# Fitting a nanobody to a Methylobacterium PC4 domain protein

A tyrosine on one of the target's strands marked this site, with a phenylalanine nearby and arginines in the surrounding loops. The target was the transcriptional coactivator p15 (PC4) C-terminal domain-containing protein from Methylobacterium, and the binder was a nanobody. All structures and outcomes here were computed, and none was tested experimentally.

Target sequence: MTEPRTFCSIRKGNSEEIRVRLAEYRGAAFVDIRAFAPVRHKGGEPVPTRNGVCISRLRLRELIVGLQAIEREEGGR

Starting nanobody: QVQLQESGGGLEQPGGSLRLSCATSGVDFDDYFIGWYRQAPGKQRELVATFIFGGNPIYADFVEGRFTISRDNAKNTVYLQMNGLRPEDTAVYYCHAERYDRSTGRTYEYWGQGTQVTVSS

Co-folded model of the target and the binder:
Amino acid sequence: MTEPRTFCSIRKGNSEEIRVRLAEYRGAAFVDIRAFAPVRHKGGEPVPTRNGVCISRLRLRELIVGLQAIEREEGGR
Amino acid sequence: QVQLQESGGGLEQPGGSLRLSCATSGVDFDDYFIGWYRQAPGKQRELVATFIFGGNPIYADFVEGRFTISRDNAKNTVYLQMNGLRPEDTAVYYCHAERYDRSTGRTYEYWGQGTQVTVSS
Repeated sequence: MTEPRTFCSIRKGNSEEIRVRLAEYRGAAFVDIRAFAPVRHKGGEPVPTRNGVCISRLRLRELIVGLQAIEREEGGR
Repeated sequence: QVQLQESGGGLEQPGGSLRLSCATSGVDFDDYFIGWYRQAPGKQRELVATFIFGGNPIYADFVEGRFTISRDNAKNTVYLQMNGLRPEDTAVYYCHAERYDRSTGRTYEYWGQGTQVTVSS
């Protein structure tokens, strides 16, 4: 069993974070970019919300290319 | 009540195609993982494809681009388009729904009765 592995966390508002993970569901691995939020009335580990996307590992390069294009446009500053 | 009913299975030749349907009731496609599993003789049930909540579907590696999961929200139906069938795709195919309750951390699972797909030369 492969445990999900978070590669970065990006703060979203006061209490949420966007996690970029290599996740697994029933033996299928995928890239997940998703908001995690605290459980109300508990100090426990944040839980995944439905606000996110799954990307096939086979399509990861396409995502990277798109993100790099955005970064290049911003980096022209 | 969640109810899942599969149809569309049958006998095909290698390289052929089948389209499976899963009629659902009591399933909110935005709040459930819904998809397809299969079980071949002598093997454990394994994921074929599923939607993660209302998001993009994921596929098992063995699918290799041959199958496509889709859904019609107006008809409450999930489909599995199976192309390029191989003898090793012979199995009972099950519709599966799973709901995760964020407030309690509990998972609820539901299964259809299954539909037989047989691929023989």

Numbering is sequential along each chain, not by an antibody scheme. Substitutions were always in the binder, and each variant was built on the best design so far, the incumbent.

## CDR2 and CDR3 around the target's Y25

In the presence of I to L at position 58 and E to R at position 98, predicted binding appeared diminished. The binder's I58 had rested against the target's Y25 and F30, while its E98 hydrogen-bonded to that Y25 and formed a salt bridge with the target's R26. The variant could not be placed reliably, but swapping an acid for arginine beside R26 plausibly turned attraction into repulsion.

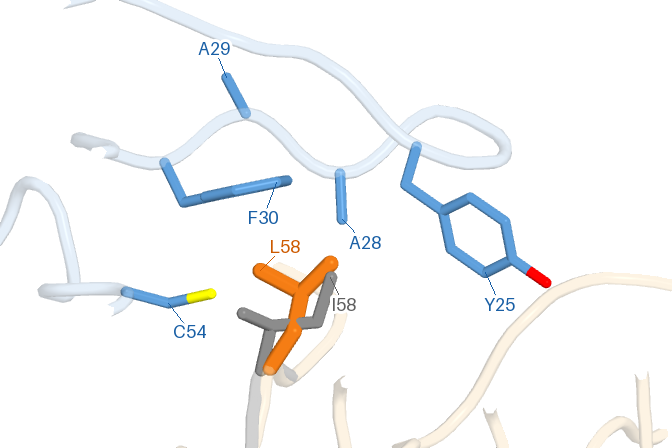
I to L at position 58, overlaid on the incumbent's pose near the target's Y25, F30 and C54, with the old side chain gray, the new one orange and target residues blue. These views use one predicted model apiece and draw its polar contacts as dashes; the text follows the consensus of the predictions, so the two can differ.

The thing to know about I to P at position 58 with Y to R at position 100 was that it weakened the predicted interaction. No dependable pose emerged. Proline may have distorted CDR2 where it covered the target's aromatic rings, whereas the binder's Y100, in CDR3, had only grazed the target's V47.

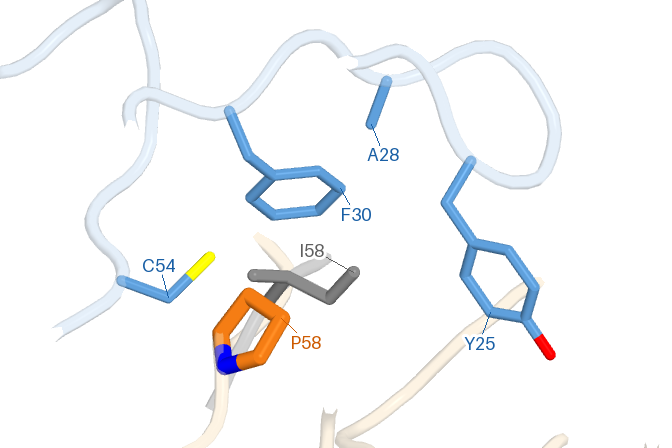
I to P at position 58, beside the target's Y25, F30 and C54.

Under H to W at position 96, Y to W at position 100 and R to I at position 102, the modelled interface became weaker. The original CDR3 residues had only brushed the target, at Y25, R26 and V47 to T49. Those faint contacts did not explain the loss, and the new ones were uncertain.

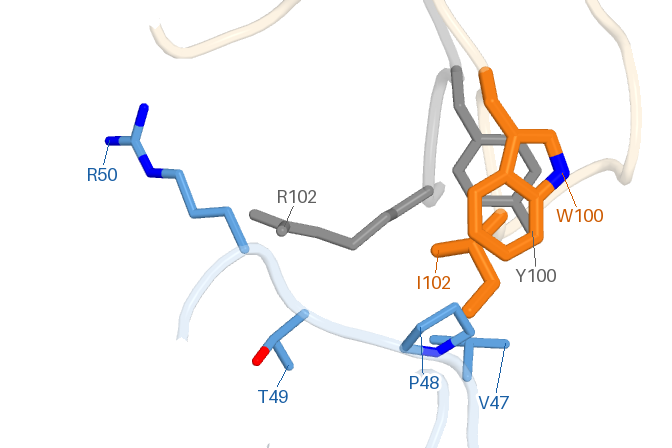
R to I at position 102 and Y to W at position 100, overlaid near the target's V47 to R50.

With D to E at position 30, I to Y at position 58 and Y to I at position 59 in place, predicted binding was weaker than for the incumbent. The binder's D30 and Y59 had been marginal contacts. The pose was unresolved, though a tyrosine at 58 may have crowded the target's Y25 and F30.

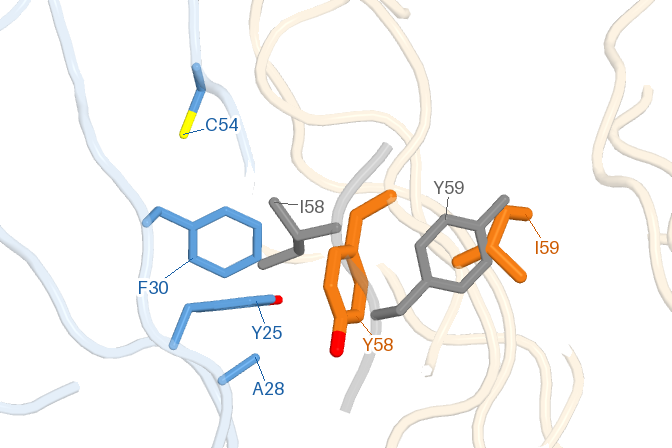
I to Y at position 58 and Y to I at position 59, near the target's Y25, A28 and F30.

## The rim along the target's R50 and C54

In the presence of D to N at position 31, N to T at position 56 and R to T at position 102, computed binding appeared diminished, with no settled pose. The binder's D31, in CDR1, had formed a salt bridge with the target's R50, which neutral asparagine could not reproduce. The other two positions had made only glancing contact.

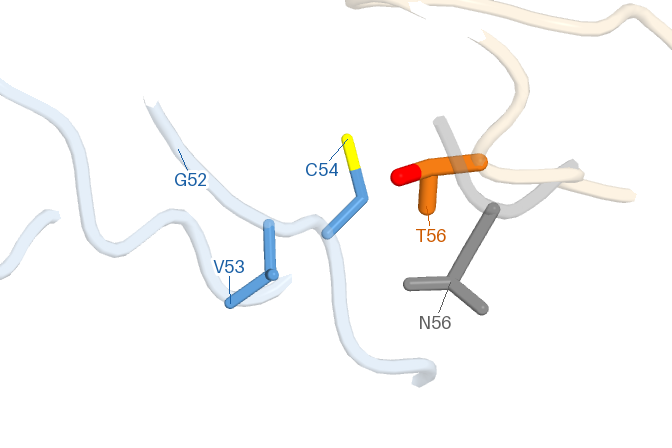
N to T at position 56, overlaid near the target's G52, V53 and C54.

Combining F to S at position 53, I to L at position 58 and Y to V at position 100 weakened the predicted interaction. The binder's F53, in CDR2, had leaned on the target's R50. No trustworthy pose followed, but serine offered little surface to replace that ring.

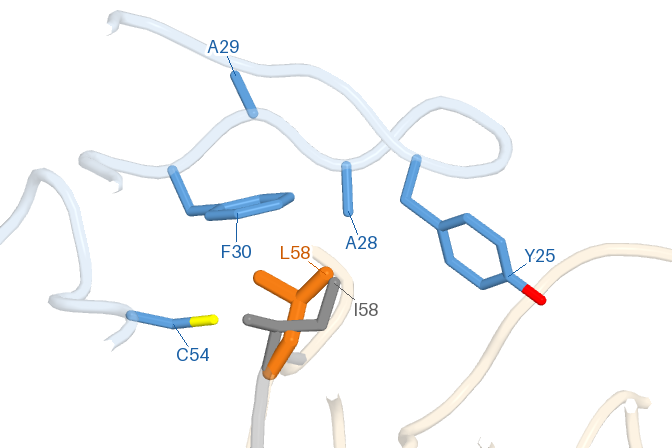
I to L at position 58, overlaid near the target's Y25, A28 and F30.

Under D to E at position 30, N to Y at position 56 and R to I at position 102, the modelled interface became weaker and its geometry unclear. The originals had merely skimmed the target's R50, C54 and V47 to T49, respectively, so the contacts suggested no cause.

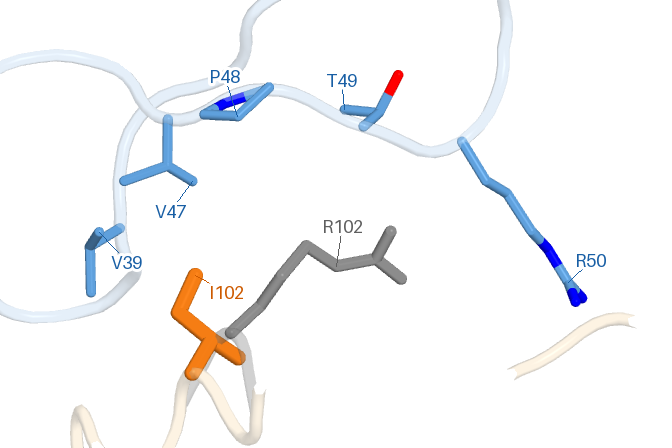
R to I at position 102, overlaid near the target's V39 and V47 to R50.

With I to V at position 34, I to L at position 52 and R to V at position 102, predicted binding fell below the incumbent's. Only the binder's I52 had been firmly engaged, against the target's Y25 and C54. Leucine's different branching may have fitted less well, though no reliable pose showed this.

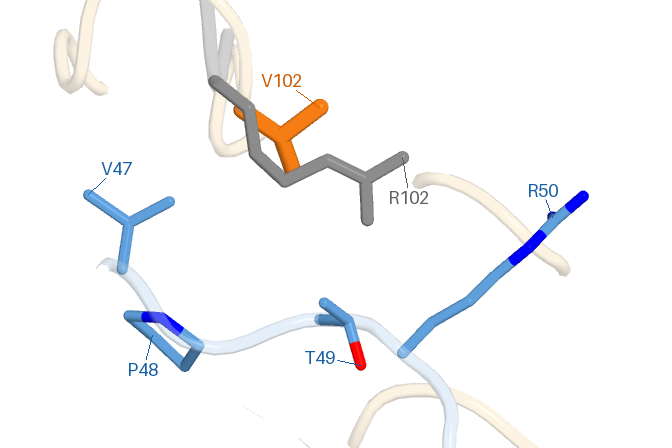
R to V at position 102, overlaid near the target's V47 to R50.

In the presence of N to V at position 56, E to L at position 98 and Y to L at position 100, predicted binding appeared diminished and the placement was doubtful. Leucine could supply neither the hydrogen bond to the target's Y25 nor the salt bridge to its R26, again pointing toward a need for the binder's E98.

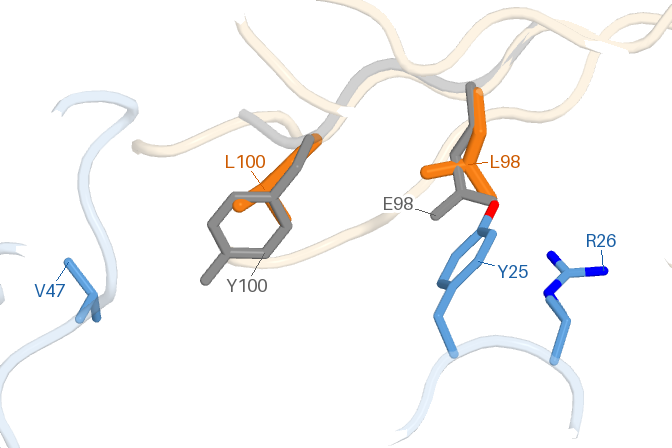
E to L at position 98 and Y to L at position 100, overlaid near the target's Y25, R26 and V47.

The thing to know about F to Y at position 33 with F to I at position 53 was that it weakened the computed interaction. The binder's two rings had lain against the target's Y25 and R50, respectively. Without a firm pose, the added hydroxyl and the lost ring both remained suspects.

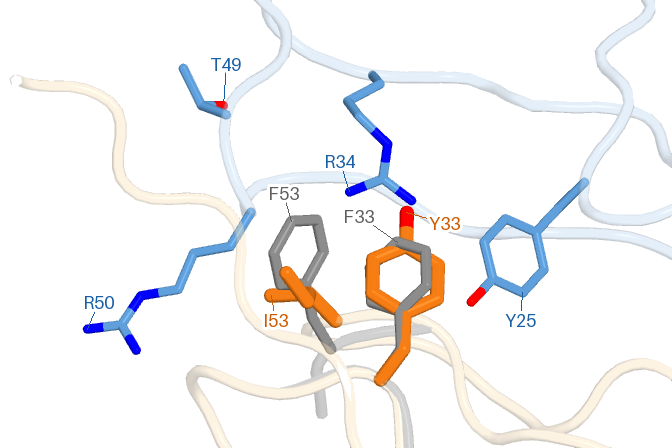
F to Y at position 33 and F to I at position 53, overlaid near the target's Y25, R34 and R50.

## CDR2 across the target's strands

Under P to E at position 57 and I to L at position 58, the predicted interface became stronger, and this variant became the incumbent. The binder's L58 kept the target's Y25 and F30 and added A28. Its E57 just reached the target's C54, where proline had made no steady contact.

Nearby, the binder's F53 moved from the target's R50 toward F30 and P48, and its D30 took over the R50 salt bridge from D31. Removing proline may have let CDR2 settle differently. However, L58 had also appeared in two losing variants, and neither substitution was tested alone.

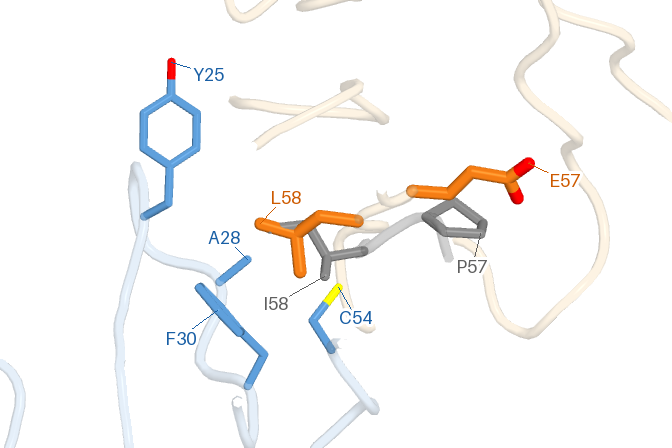
I to L at position 58 and P to E at position 57, beside the target's Y25, A28, F30 and C54.

With I to L at position 52, F to D at position 53 and N to W at position 56, predicted binding was far weaker than for the new incumbent. The binder's F53 had nestled against the target's F30, R34 and P48, and its N56 had hydrogen-bonded to R34 and the G52 backbone. The variant found no convincing pose, perhaps because aspartate gave up the ring's packing and tryptophan overfilled a polar spot.

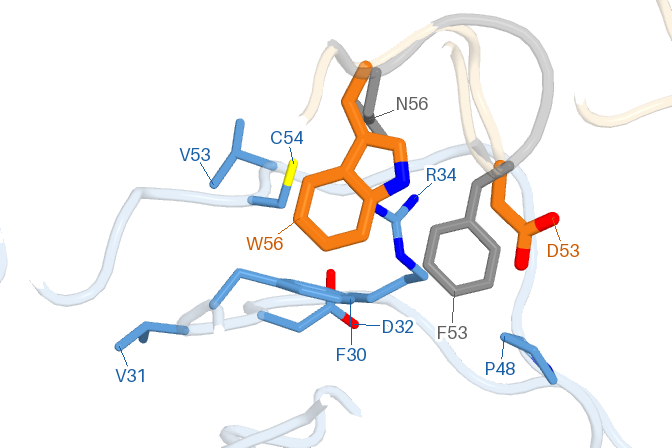
N to W at position 56 and F to D at position 53, overlaid near the target's F30, R34, P48 and C54.

In the presence of F to V at position 53 and L to N at position 58, modelled binding appeared greatly diminished, and the pose was uncertain. Valine was probably too short to span the target's F30, R34 and P48, while asparagine brought a polar amide to its hydrophobic Y25, A28 and F30 patch.

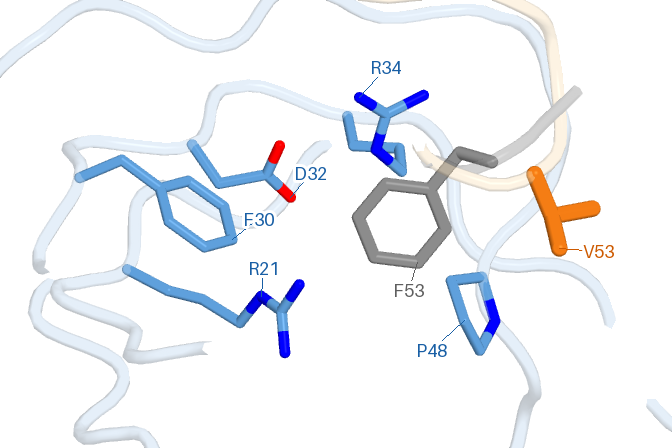
F to V at position 53, overlaid near the target's F30, R34 and P48.

Pairing F to I at position 53 with G to I at position 54 sharply weakened the predicted interaction, leaving no dependable pose. Besides removing the ring, it put a branched side chain where the binder's G54 had just met the target's R50, possibly straining the loop.

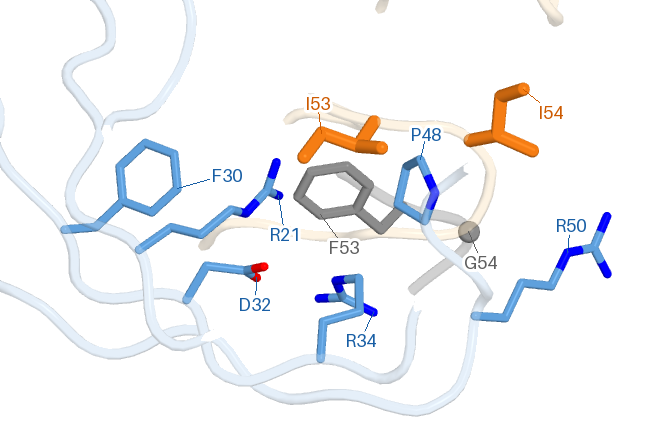
F to I at position 53 and G to I at position 54, near the target's F30, R34, P48 and R50.

## The target's arginines and the packing between them

Under D to N at position 30, G to A at position 54 and E to R at position 98, the computed interface became much weaker. The binder's D30 and E98 had paired with the target's R50 and R26. Neutralizing one acid and reversing the other's charge was a likely cause, although the new contacts could not be established.

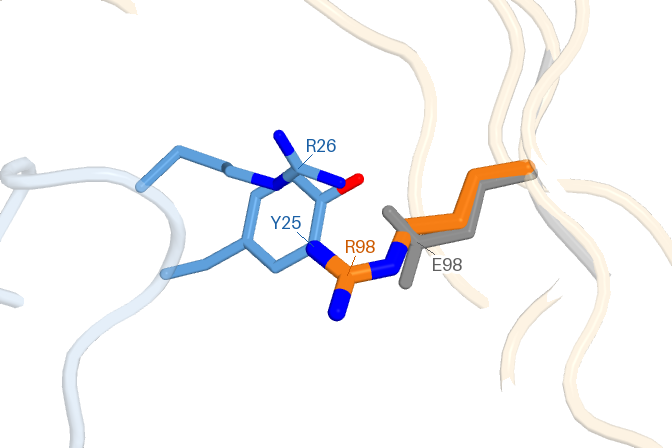
E to R at position 98, overlaid near the target's Y25 and R26.

With D to E at position 30, T to R at position 50 and E to S at position 98, predicted binding was far below the incumbent's, with no stable placement. Position 30 stayed acidic, but serine could not pair with the target's R26. A long cation also replaced the binder's compact T50 against the target's Y25, which may have crowded it.

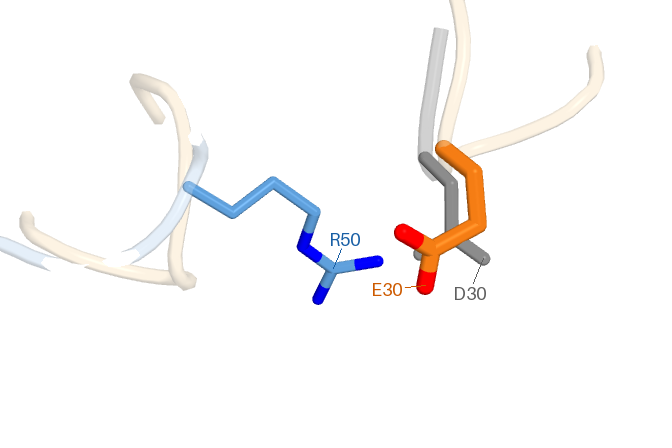
D to E at position 30, overlaid near the target's R50.

In the presence of F to L at position 53 and L to T at position 58, predicted binding appeared greatly diminished. Both original side chains had touched the target's F30. The pose was unreliable, but the smaller replacements plausibly left that surface poorly covered.

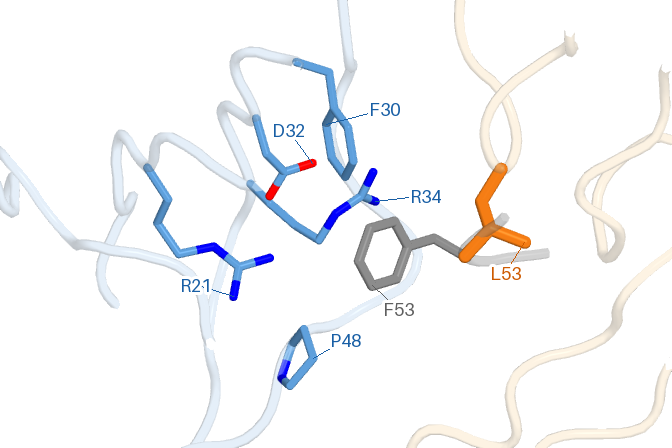
F to L at position 53, near the target's F30, R34 and P48.

The thing to know about F to Y at position 53, N to T at position 56 and T to I at position 107 was that together they greatly strengthened the predicted interaction, giving a new incumbent. The binder's Y53 stayed against the target's R34 and P48, left F30 and gained a hydrogen bond to R21, which a hydroxyl makes possible. Its T56 kept the bond to the target's R34 and the C54 contact, trading the G52 backbone bond for packing against V53.

Elsewhere, the binder's D61 gained a hydrogen bond to the target's S56, and its I52 lost contact with Y25. Position 107 made no steady contact before or after. The CDR2 pair seemed the likelier source of the gain, but it was not isolated, and T56 had appeared in an earlier losing variant.

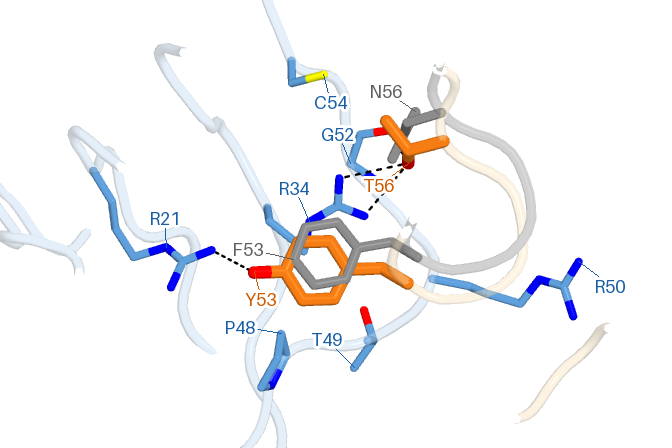
F to Y at position 53 and N to T at position 56, beside the target's R21, R34, P48 and C54.

Under D to S at position 30, L to M at position 58 and E to Q at position 109, the modelled interface became much weaker, and no clear pose emerged. The binder lost acids that had paired with the target's R50 and R26. Flexible methionine may also have fitted the target's Y25, A28, F30 and C54 less snugly than leucine.

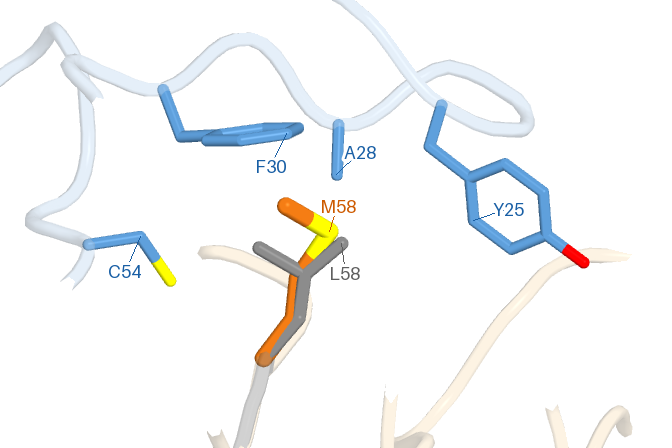
L to M at position 58, overlaid near the target's Y25, A28, F30 and C54.

## What this target wants from a binder

The best design carried Y53, T56, E57, L58 and I107. Its predicted binding was far better than the starting nanobody's, though its modelled interface was only moderately certain.

Final nanobody: QVQLQESGGGLEQPGGSLRLSCATSGVDFDDYFIGWYRQAPGKQRELVATFIYGGTELYADFVEGRFTISRDNAKNTVYLQMNGLRPEDTAVYYCHAERYDRSTGRIYEYWGQGTQVTVSS

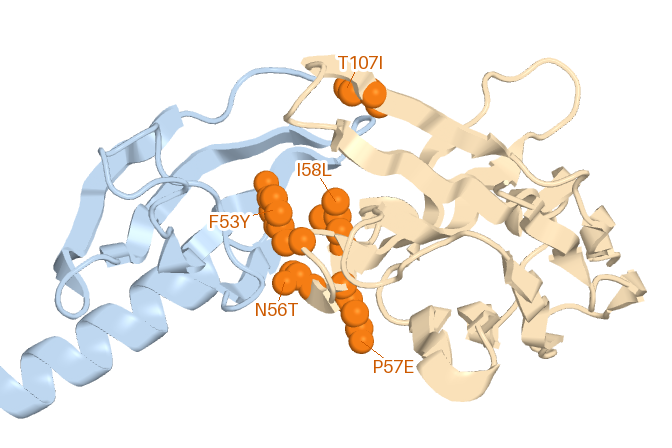
The final complex, with the target pale blue, the binder pale orange and side chains that differ from the start as orange spheres.

The predictions favored close packing around the target's Y25 and F30, supplied by the binder's F33, T50, I52 and L58. They favored an aromatic residue at binder position 53, best seen as a tyrosine reaching the target's R21. At binder position 56 they favored a small polar side chain bonding to the target's R34, followed by glutamate at 57 in combination with L58.

They also favored acids facing the target's arginines: the binder's D30 at R50, and its E98 and E109 at R26, where framework residues Y37 and L47 added packing. The binder's R71 remained near the target's R50, a possible repulsion that went untested.

Since every variant combined substitutions, the cautions were inferences. The predictions argued against neutralizing or reversing those acids, removing the ring at binder position 53, adding bulk at 54 or 56, and putting polar residues or proline at 58.